# Mutational analysis of a minibinder against a YbaK/EbsC family protein

The target was a YbaK/EbsC family protein from an unclassified Micromonospora, possibly a single domain of the full protein. Its binding site centered on the strand from Tyr22 to Thr26. Around this lay helical residues including Met12 and Asp16, loops carrying His27, Arg28 and the stretch from Asp41 to Arg46, and the strand residues Tyr129 and Gln140.

Target sequence: MTHSRDAVPTPMRILDRAGATYAVATHRAIRTSDDVAALLDFPVTRSVKTLAFQGPPDTVVLAVLPGPARLDYRGLAEAVGTSRSRLRPADPAVLDALDMEPGGASPLTDADGVITVFDVAVAGMGPVYCGSGRNDRTLQVDGRDLLRLARNPREAPITRAAD

Starting minibinder, 86 residues: MKIEEYKIIILKVGEGVYIVKVEDPKNKKPYTFRLRKRKNRIDLTPERPEEFSPKIVSLIFKYFDIDEKLLPKFKVKKVIVEVEEE

Predicted starting complex, target first:
């Protein structure tokens, strides 16, 4: 009978279902901070990073911001209607429930209870590298498509000036 | 801004399937990729995944248009690219 196992990561299924245009680069597994810097923080490449948080009540928050930028935690908390002290980094089990490996966090999910906050810059960046849910594949997707297809999306100024 | 010359050779080996070879001007190291064009996406797989270079992948994606002008019928294409680095 037809083989039903589908290894397609959730972010790619979302993009495919929407008919969105994207690219996928397969690579060695991202396991270290040096691997992340080589892929997501290079000045010559446009990239976003996705940081996952837990907040009350039973809310998962994905913060999506330019790779080199620093997160403004107060700005993120304001965007989701809570205080900074009530947001904490998501447990590994939360990432796993989102179909995301460590090092593969993605702006795209179909899970309930997620608020996805994009820094205001992201939609205008054009094609950006972003996580696929897997540590050995990276997506390139237009930032406007990420915003349109994200779960419960919001735009807010969530980056702070570099010191 | 510096201008770096990359040599990119594209060989069509099947319907929607290409071999892409890129030479990095800094070390003359060749990178070889299998590129597969699908309906709404491009898949890029390196011949040797342990020799992955995000910069080279980024250059390939920059010069491959997913639209109709992505890949000409030519067996070999040489491109000179301007890279915003340093």
């Amino acid at each position: 009978m037809t083989h039903s196992r589908d290894a397609v990561p959730t972010p790619m299924r979302i993009l495919d279902r929407a008919g969105a245009t994207y690219a996928v680069a397969t690579h060695r597994a991202i396991r270290t901070s040096d691997d992340v810097a080589a892929l997501l923080d290079f000045p010559v490449t446009r990239s976003v990073k996705t940081l996952a948080f837990q907040g009350p009540p039973d809310t998962v928050v994905l913060a999506v911001l330019p790779g080199p930028a620093r997160l403004d935690y107060r700005g993120l908390a304001e965007a989701v209607g809570t205080s900074r002290s009530r947001l904490r980094p998501a447990d590994p089990a939360v990432l796993d429930a989102l179909d995301m490996e460590p090092g593969g966090a993605s702006p795209l999910t179909d899970a309930d209870g997620v608020i996805t906050v994009f820094d205001v810059a992201v939609a205008g960046m054009g094609p950006v590298y972003c996580g696929s849910g897997r540590n050995d594949r990276t997506l390139q997707v237009d930032g406007r498509d990420l915003l349109r297809l994200a779960r419960n999306p919001r735009e807010a100024p969530i980056t702070r000036a570099a010191d | 801004m510096k201008i770096e010359e990359y040599k990119i050779i594209i060989l069509k080996v099947g319907e929607g399937v290409y071999i892409v070879k890129v030479e990095d001007p800094k070390n003359k190291k060749p990178y070889t990729f299998r590129l597969r064009k699908r309906k709404n996406r491009i898949d890029l797989t390196p011949e040797r995944p342990e020799e992955f270079s995000p910069k080279i992948v980024s250059l390939i994606f920059k010069y491959f248009d997913i639209d109709e002008k992505l890949l000409p019928k030519f067996k070999v294409k040489k491109v000179i690219v301007e890279v915003e680095e340093e």

All structures and binding outcomes described here were predicted computationally, not measured in experiments.

In the starting model, the binder's fourth strand paired with the target's strand through backbone hydrogen bonds from Ile42 and Leu44. Binder Asn40 and Arg41 engaged target Asp16 and Tyr22, while Phe52 in a loop and Ser58 and Phe61 in the first helix extended the interface. A script chose the mutations, all in the binder, and each mutant was built from and compared with the best design so far.

## R41K, D43L and E84L

The mutant combining R41K, D43L and E84L ranked far lower than the starting design, which was retained. No reliable complex emerged. Binder Arg41 had formed a salt bridge with target Asp16 and a hydrogen bond with Tyr22, whereas Asp43 only grazed the target and Glu84 made no lasting contact. Lysine preserves the charge but lacks arginine's broad hydrogen-bonding group, a plausible but untested cause.

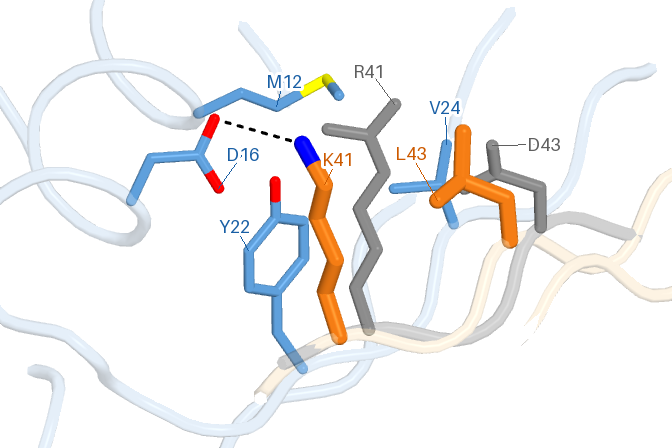
R41K and D43L with target Met12, Asp16, Tyr22 and Val24, showing old side chains in gray, new ones in orange and target residues in blue. The close-ups each come from a single predicted structure, whose polar contacts are dashed; the text follows the consensus of the predictions, so the two can differ.

## F52E, V57T and S58D

Together, F52E, V57T and S58D were predicted to boost binding, and this mutant became the best design so far. Binder Phe52 had rested against target His27 and Leu39; Glu52 kept the His27 contact and added a salt bridge to Arg28 and a hydrogen bond to its backbone. Binder Asp58, like the serine before it, hydrogen-bonded to target Tyr129, but also met Pro43 and paired with Arg46. Thr57 settled against target Phe42. Matching acids to the target's arginines probably helped, although the individual contributions could not be separated.

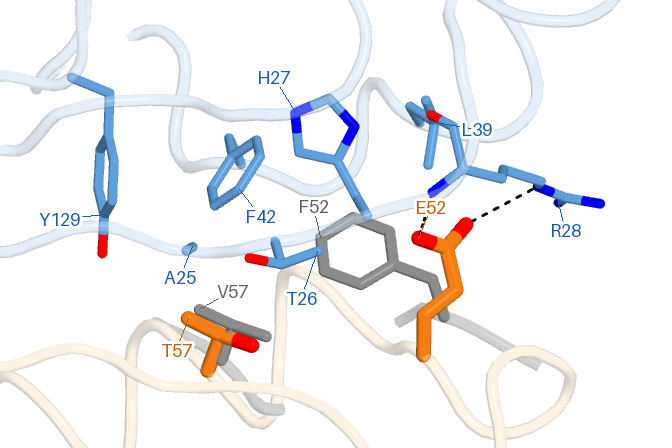
F52E and V57T with target His27, Arg28, Leu39, Phe42 and Tyr129.

## R38Y, D43E and L70I

The calculation favored R38Y, D43E and L70I, and all three were carried forward. Binder Glu43, longer than aspartate by a methylene group, lay against target Val24, which Asp43 had only brushed. Positions 38 and 70 had no persistent target contact before or after, and binder Arg41 lost its hydrogen bond to target Tyr22. The Val24 contact was the most visible explanation, though indirect effects remained possible.

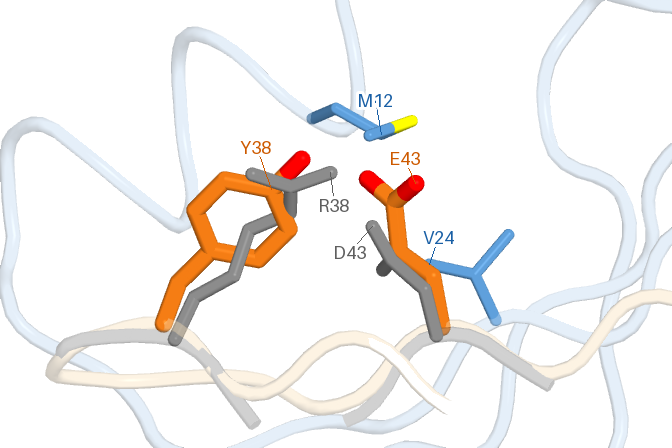
D43E and R38Y with target Met12 and Val24.

## I42Y

I42Y alone was predicted to diminish binding and was discarded. Binder Tyr42 preserved the backbone hydrogen bonds to target Tyr22 and Val24 but lost the contact that isoleucine had made with Ala23. A compact, branched side chain, which also suits a strand, seemed to fit here better than a large ring.

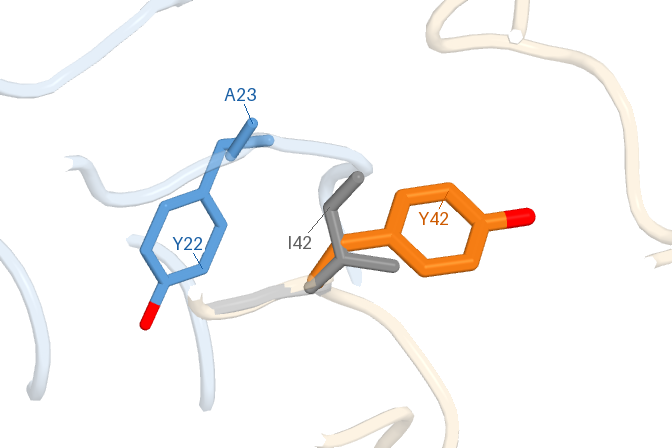
I42Y with target Tyr22 and Ala23.

## R41K, I42G and E52T

With R41K, I42G and E52T, the binder ranked far lower and could not be placed with confidence. The original residues had supplied the salt bridges to target Asp16 and Arg28 and the contact with Ala23. Threonine cannot form a salt bridge, and glycine tends to destabilize strands, so several explanations were available.

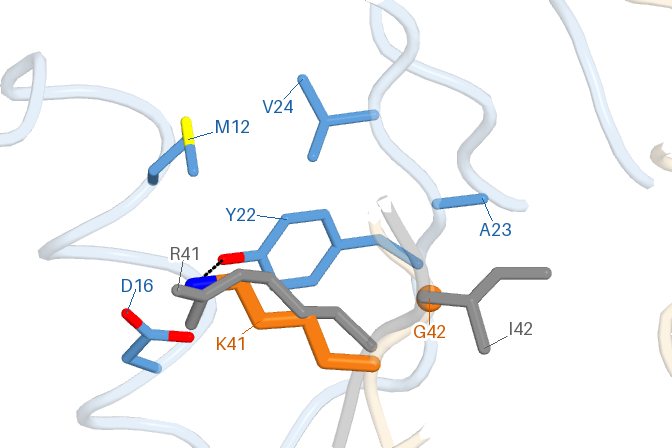
R41K and I42G with target Met12, Asp16, Tyr22, Ala23 and Val24.

## D58Y

The single mutation D58Y was strongly disfavored by the calculation, leaving no dependable binding mode. In the binder's helix, Asp58 had lain against target Pro43 while bonding to Arg46 and Tyr129. Tyrosine removed the charge and added considerable bulk. Since serine had been tolerated in the starting design, crowding may have mattered as well as the missing salt bridge.

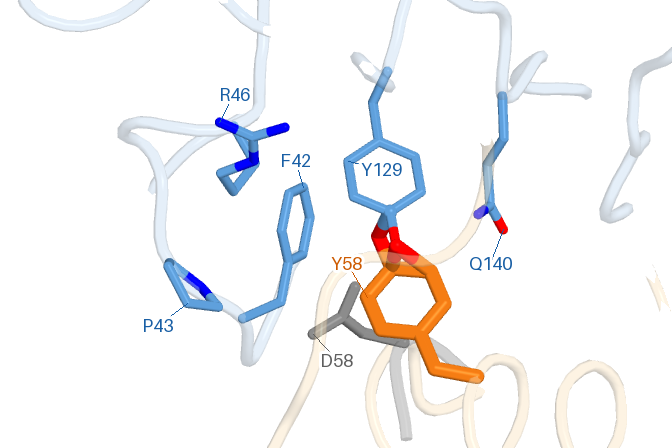
D58Y with target Phe42, Pro43, Arg46, Tyr129 and Gln140.

## E43M, P54L and F61Y

The combination of E43M, P54L and F61Y was predicted to bind much worse, and its position on the target was uncertain. Binder Glu43 had touched target Val24, Pro54 had met Asp41 and Phe42, and Phe61 had nestled among Ala23, Val24, Ala25, Tyr129 and Gln140. That enclosed setting may have left little room for a hydroxyl group, but F61Y was not tested alone.

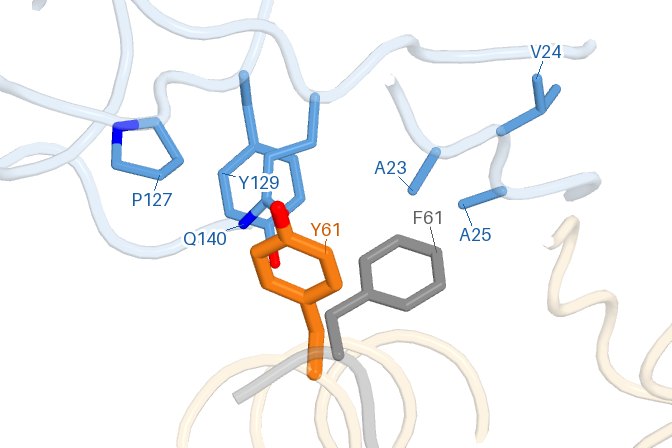
F61Y, overlaid on the earlier design's pose, with target Ala23, Ala25, Tyr129 and Gln140.

## I42K, P46D and K55H

Introducing I42K, P46D and K55H lowered the ranking sharply. The binder shifted, although Lys42 retained both the strand pairing and the contact with target Ala23, and position 46 still only skimmed Thr26. Binder His55 and Thr57 now reached target Asp41, which Pro54 left. Meanwhile, binder Glu52 lost its contact with His27 and its salt bridge to Arg28, losses that may have outweighed the gains.

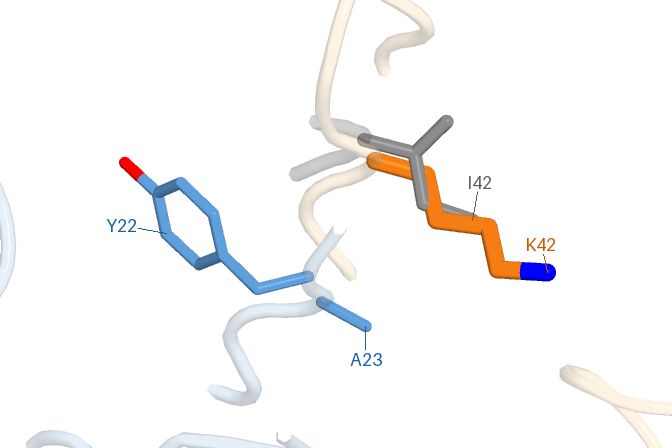
I42K with target Tyr22 and Ala23.

## E43R, T45A and D58V

E43R, T45A and D58V were together predicted to diminish binding greatly, and no credible complex was obtained. Binder Glu43 and Thr45 had contacted target Val24 and Thr26 along the paired strands. Valine at position 58 could neither balance the charge of target Arg46 nor offer a side-chain hydrogen bond to Tyr129, making it a likely contributor.

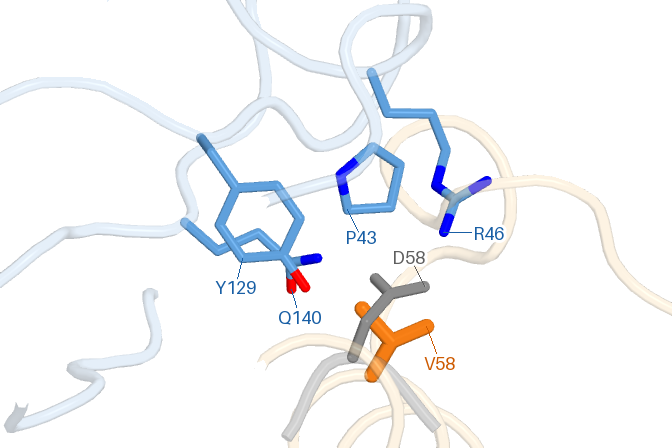
D58V, superimposed on the earlier design's pose, with target Pro43, Arg46, Tyr129 and Gln140.

## N40H, E52I and D58E

The mutant carrying N40H, E52I and D58E ranked far lower, without a well-defined placement. Binder Asn40 had hydrogen-bonded to target Asp16 and to the backbones of Ala20 and Tyr22, an arrangement that histidine might not reproduce. Ile52 removed the charge facing target Arg28. Glu58 remained acidic, but the accompanying mutations obscured whether its extra length was acceptable.

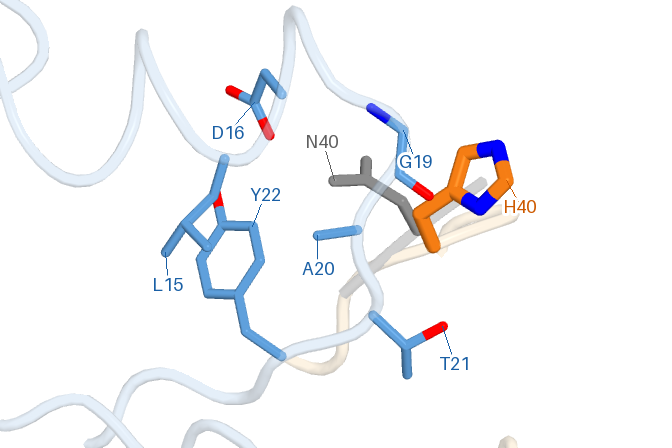
N40H with target Asp16, Gly19, Ala20, Thr21 and Tyr22.

## N40V, R41F and P54A

The calculation strongly disfavored N40V, R41F and P54A, and did not settle on a bound arrangement. Both binder side chains that had engaged target Asp16 became nonpolar, plausibly depriving that carboxylate of partners. Any effect of replacing Pro54, beside target Asp41 and Phe42, could not be distinguished.

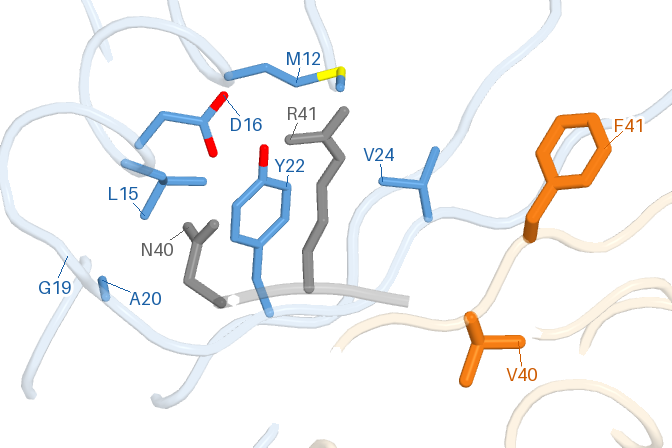
N40V and R41F, overlaid on the earlier design's pose, with target Met12, Asp16, Ala20 and Tyr22.

## R41F, L44R and K55R

A binder with R41F, L44R and K55R was predicted to bind far more weakly, with no trustworthy model of the complex. Phe41 again removed the charge that paired with target Asp16. Arg44 placed a charge in the strand segment bonded to target Val24 and Thr26, perhaps unsettling it. Binder Lys55 had made no regular target contact.

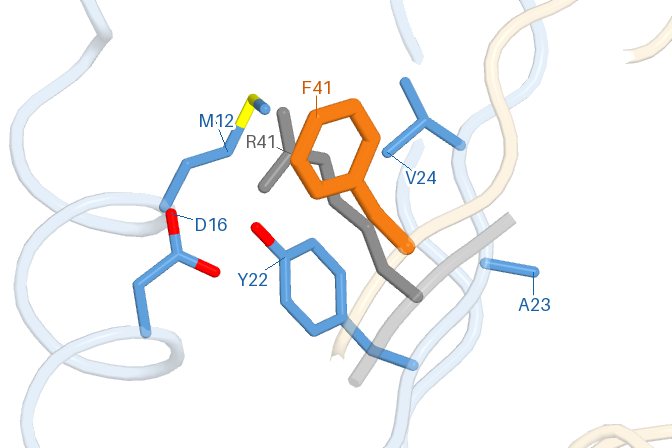
R41F, superimposed on the earlier design's pose, with target Met12, Asp16, Tyr22 and Val24.

## E43M, L44F and D58G

E43M, L44F and D58G gave a much lower ranking. The binder moved, yet Met43 still touched target Val24, and Phe44 kept its backbone bonds while reaching Ala25. Binder Asn40 and Arg41 also gained contacts. However, Gly58 lacked the bonds to target Arg46 and Tyr129, binder Glu52 lost its salt bridge to Arg28, and contacts with Thr26 and Asp41 lapsed. Gains along the strand apparently did not compensate.

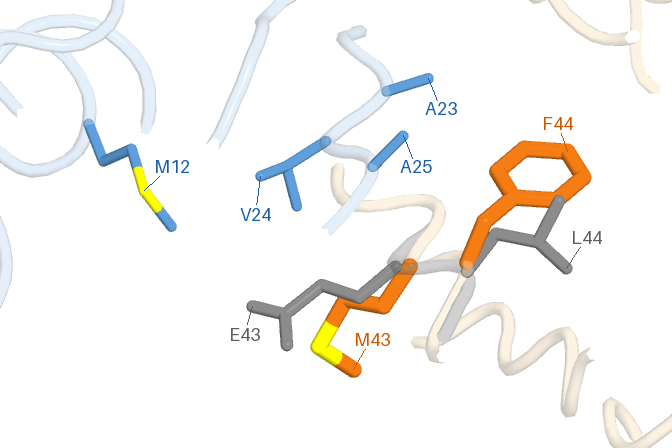
L44F and E43M with target Met12, Ala23, Val24 and Ala25.

## N40S, L44Q and D58G

The set N40S, L44Q and D58G was predicted to bind much worse and yielded no convincing complex. Binder Ser40 may have been too short to bridge target Asp16 and Ala20, and Gln44 made a hydrophobic strand position polar. Gly58 removed the partner of target Arg46 and may also have weakened the binder's helix.

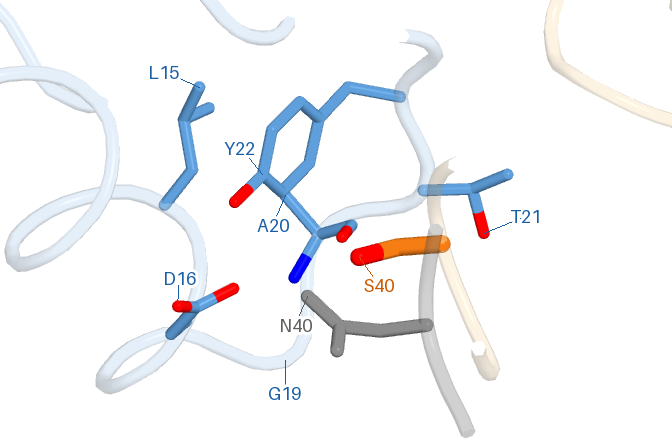
N40S, overlaid on the earlier design's pose, with target Asp16, Ala20, Thr21 and Tyr22.

## P54G

P54G alone was predicted to bind more tightly and became the best design so far. Binder Pro54 had leaned against target Asp41 and Phe42. Gly54 instead formed a backbone hydrogen bond with target Leu40, and neighboring Lys55 formed one with the backbone of Asp41. Removing the ring freed an amide hydrogen and probably let the helix approach the target more closely. Leucine and alanine would also have freed it, but were tested only alongside other mutations.

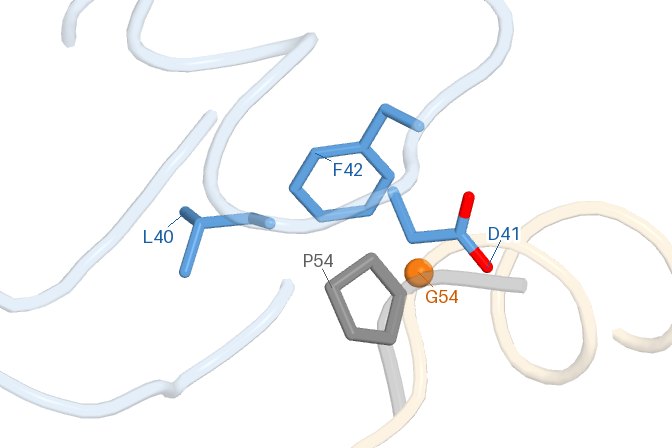
P54G with target Leu40, Asp41 and Phe42.

## L11E, N27T and K73L

L11E, N27T and K73L left predicted binding essentially unchanged and were not adopted. None of these binder positions held a lasting target contact before or after mutation, consistent with the neutral result. A new contact between binder Ile66 and target Thr21 brought no evident benefit.

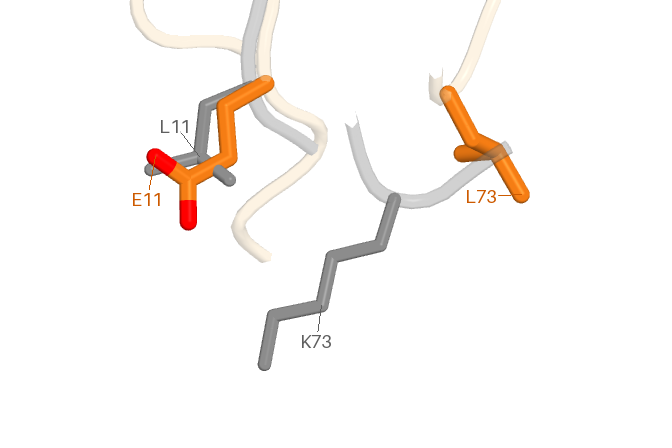
L11E and K73L, with no target residue near enough to be drawn.

## L44A

On its own, L44A ranked lower and was set aside. Binder Ala44 kept the backbone hydrogen bonds to target Val24 and Thr26, and Lys55 gained contact with Asp41, so the contacts did not explain the decline. Leucine may have supported the binder's own fold, holding the strand ready to pair.

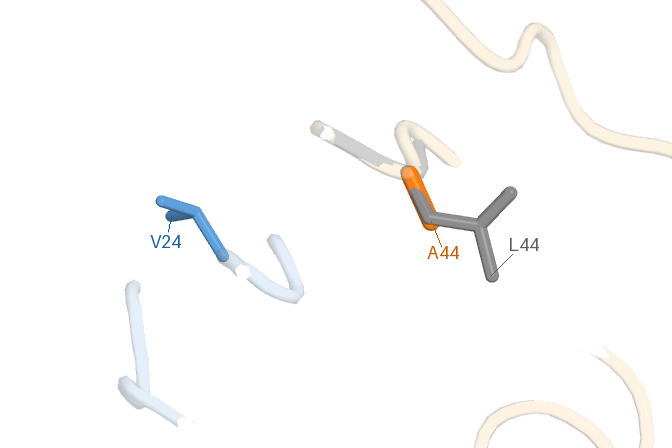
L44A with target Val24.

## I42W, E52W and F61M

The mutations I42W, E52W and F61M were strongly disfavored by the calculation. Binder Trp52 spread across target Ala25, Thr26, His27, Leu40 and Phe42 and hydrogen-bonded to the Leu40 backbone, but gave up Arg28. Trp42 kept the strand pairing while losing target Ala23, as tyrosine had, and Met61 lacked phenylalanine's contacts with Tyr129 and Gln140. The broader contact at position 52 seemingly could not offset these losses.

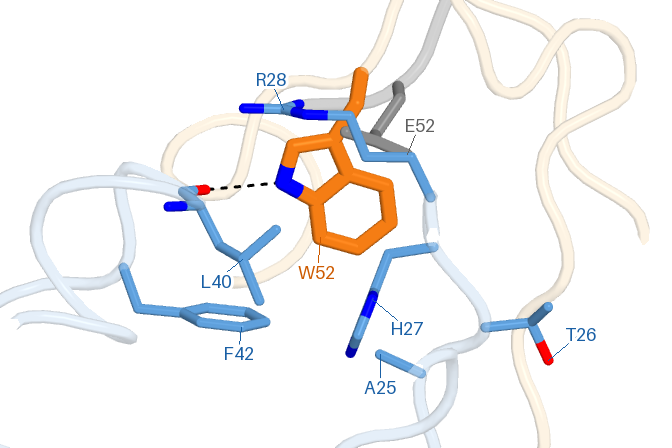
E52W with target Ala25, Thr26, His27, Arg28, Leu40 and Phe42.

## The final design and the preferences of the site

The best design overall carried R38Y, D43E, F52E, P54G, V57T, S58D and L70I. It ranked far higher than the starting design, and its interface was predicted with confidence, although binder Lys62 sat near the like charge of target Arg46.

Final sequence: MKIEEYKIIILKVGEGVYIVKVEDPKNKKPYTFRLRKYKNRIELTPERPEEESGKITDLIFKYFDIDEKILPKFKVKKVIVEVEEE

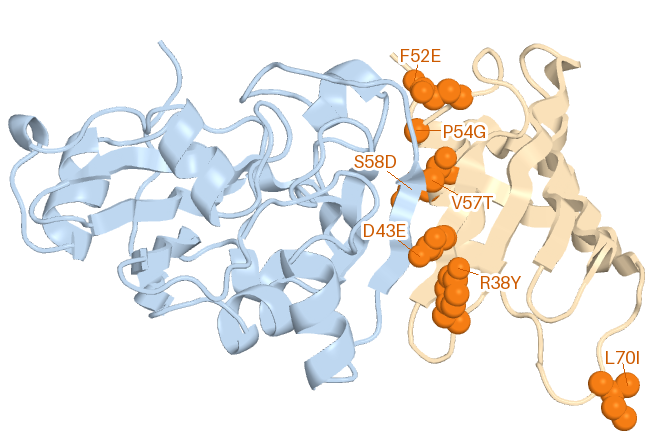
The final complex, with the target in pale blue, the binder in pale orange and side chains that differ from the start as orange spheres.

The predictions favored a binder strand paired with target residues 22 to 26, with branched Ile42 against Ala23, Glu43 against Val24, Thr45 against Thr26, and leucine rather than alanine at position 44. Around this strand, they favored complementary polar groups: binder Asn40 and Arg41 for target Asp16, Glu52 for Arg28, and Asp58 for Arg46 and Tyr129. In the helix, Gly54 allowed backbone bonding to the target, Thr57 met Phe42, and aromatic Phe61 occupied the patch formed by Ala23, Ala25, Tyr129 and Gln140.

Single mutations gave the firmest evidence, supporting glycine over proline at position 54 and arguing against tyrosine at 42 or 58 and alanine at 44. The other preferences rested on contacts and combined mutations. On that weaker evidence, the predictions disfavored replacing Asn40, Arg41 or Phe61, or trading either acid's salt bridge for additional hydrophobic contact.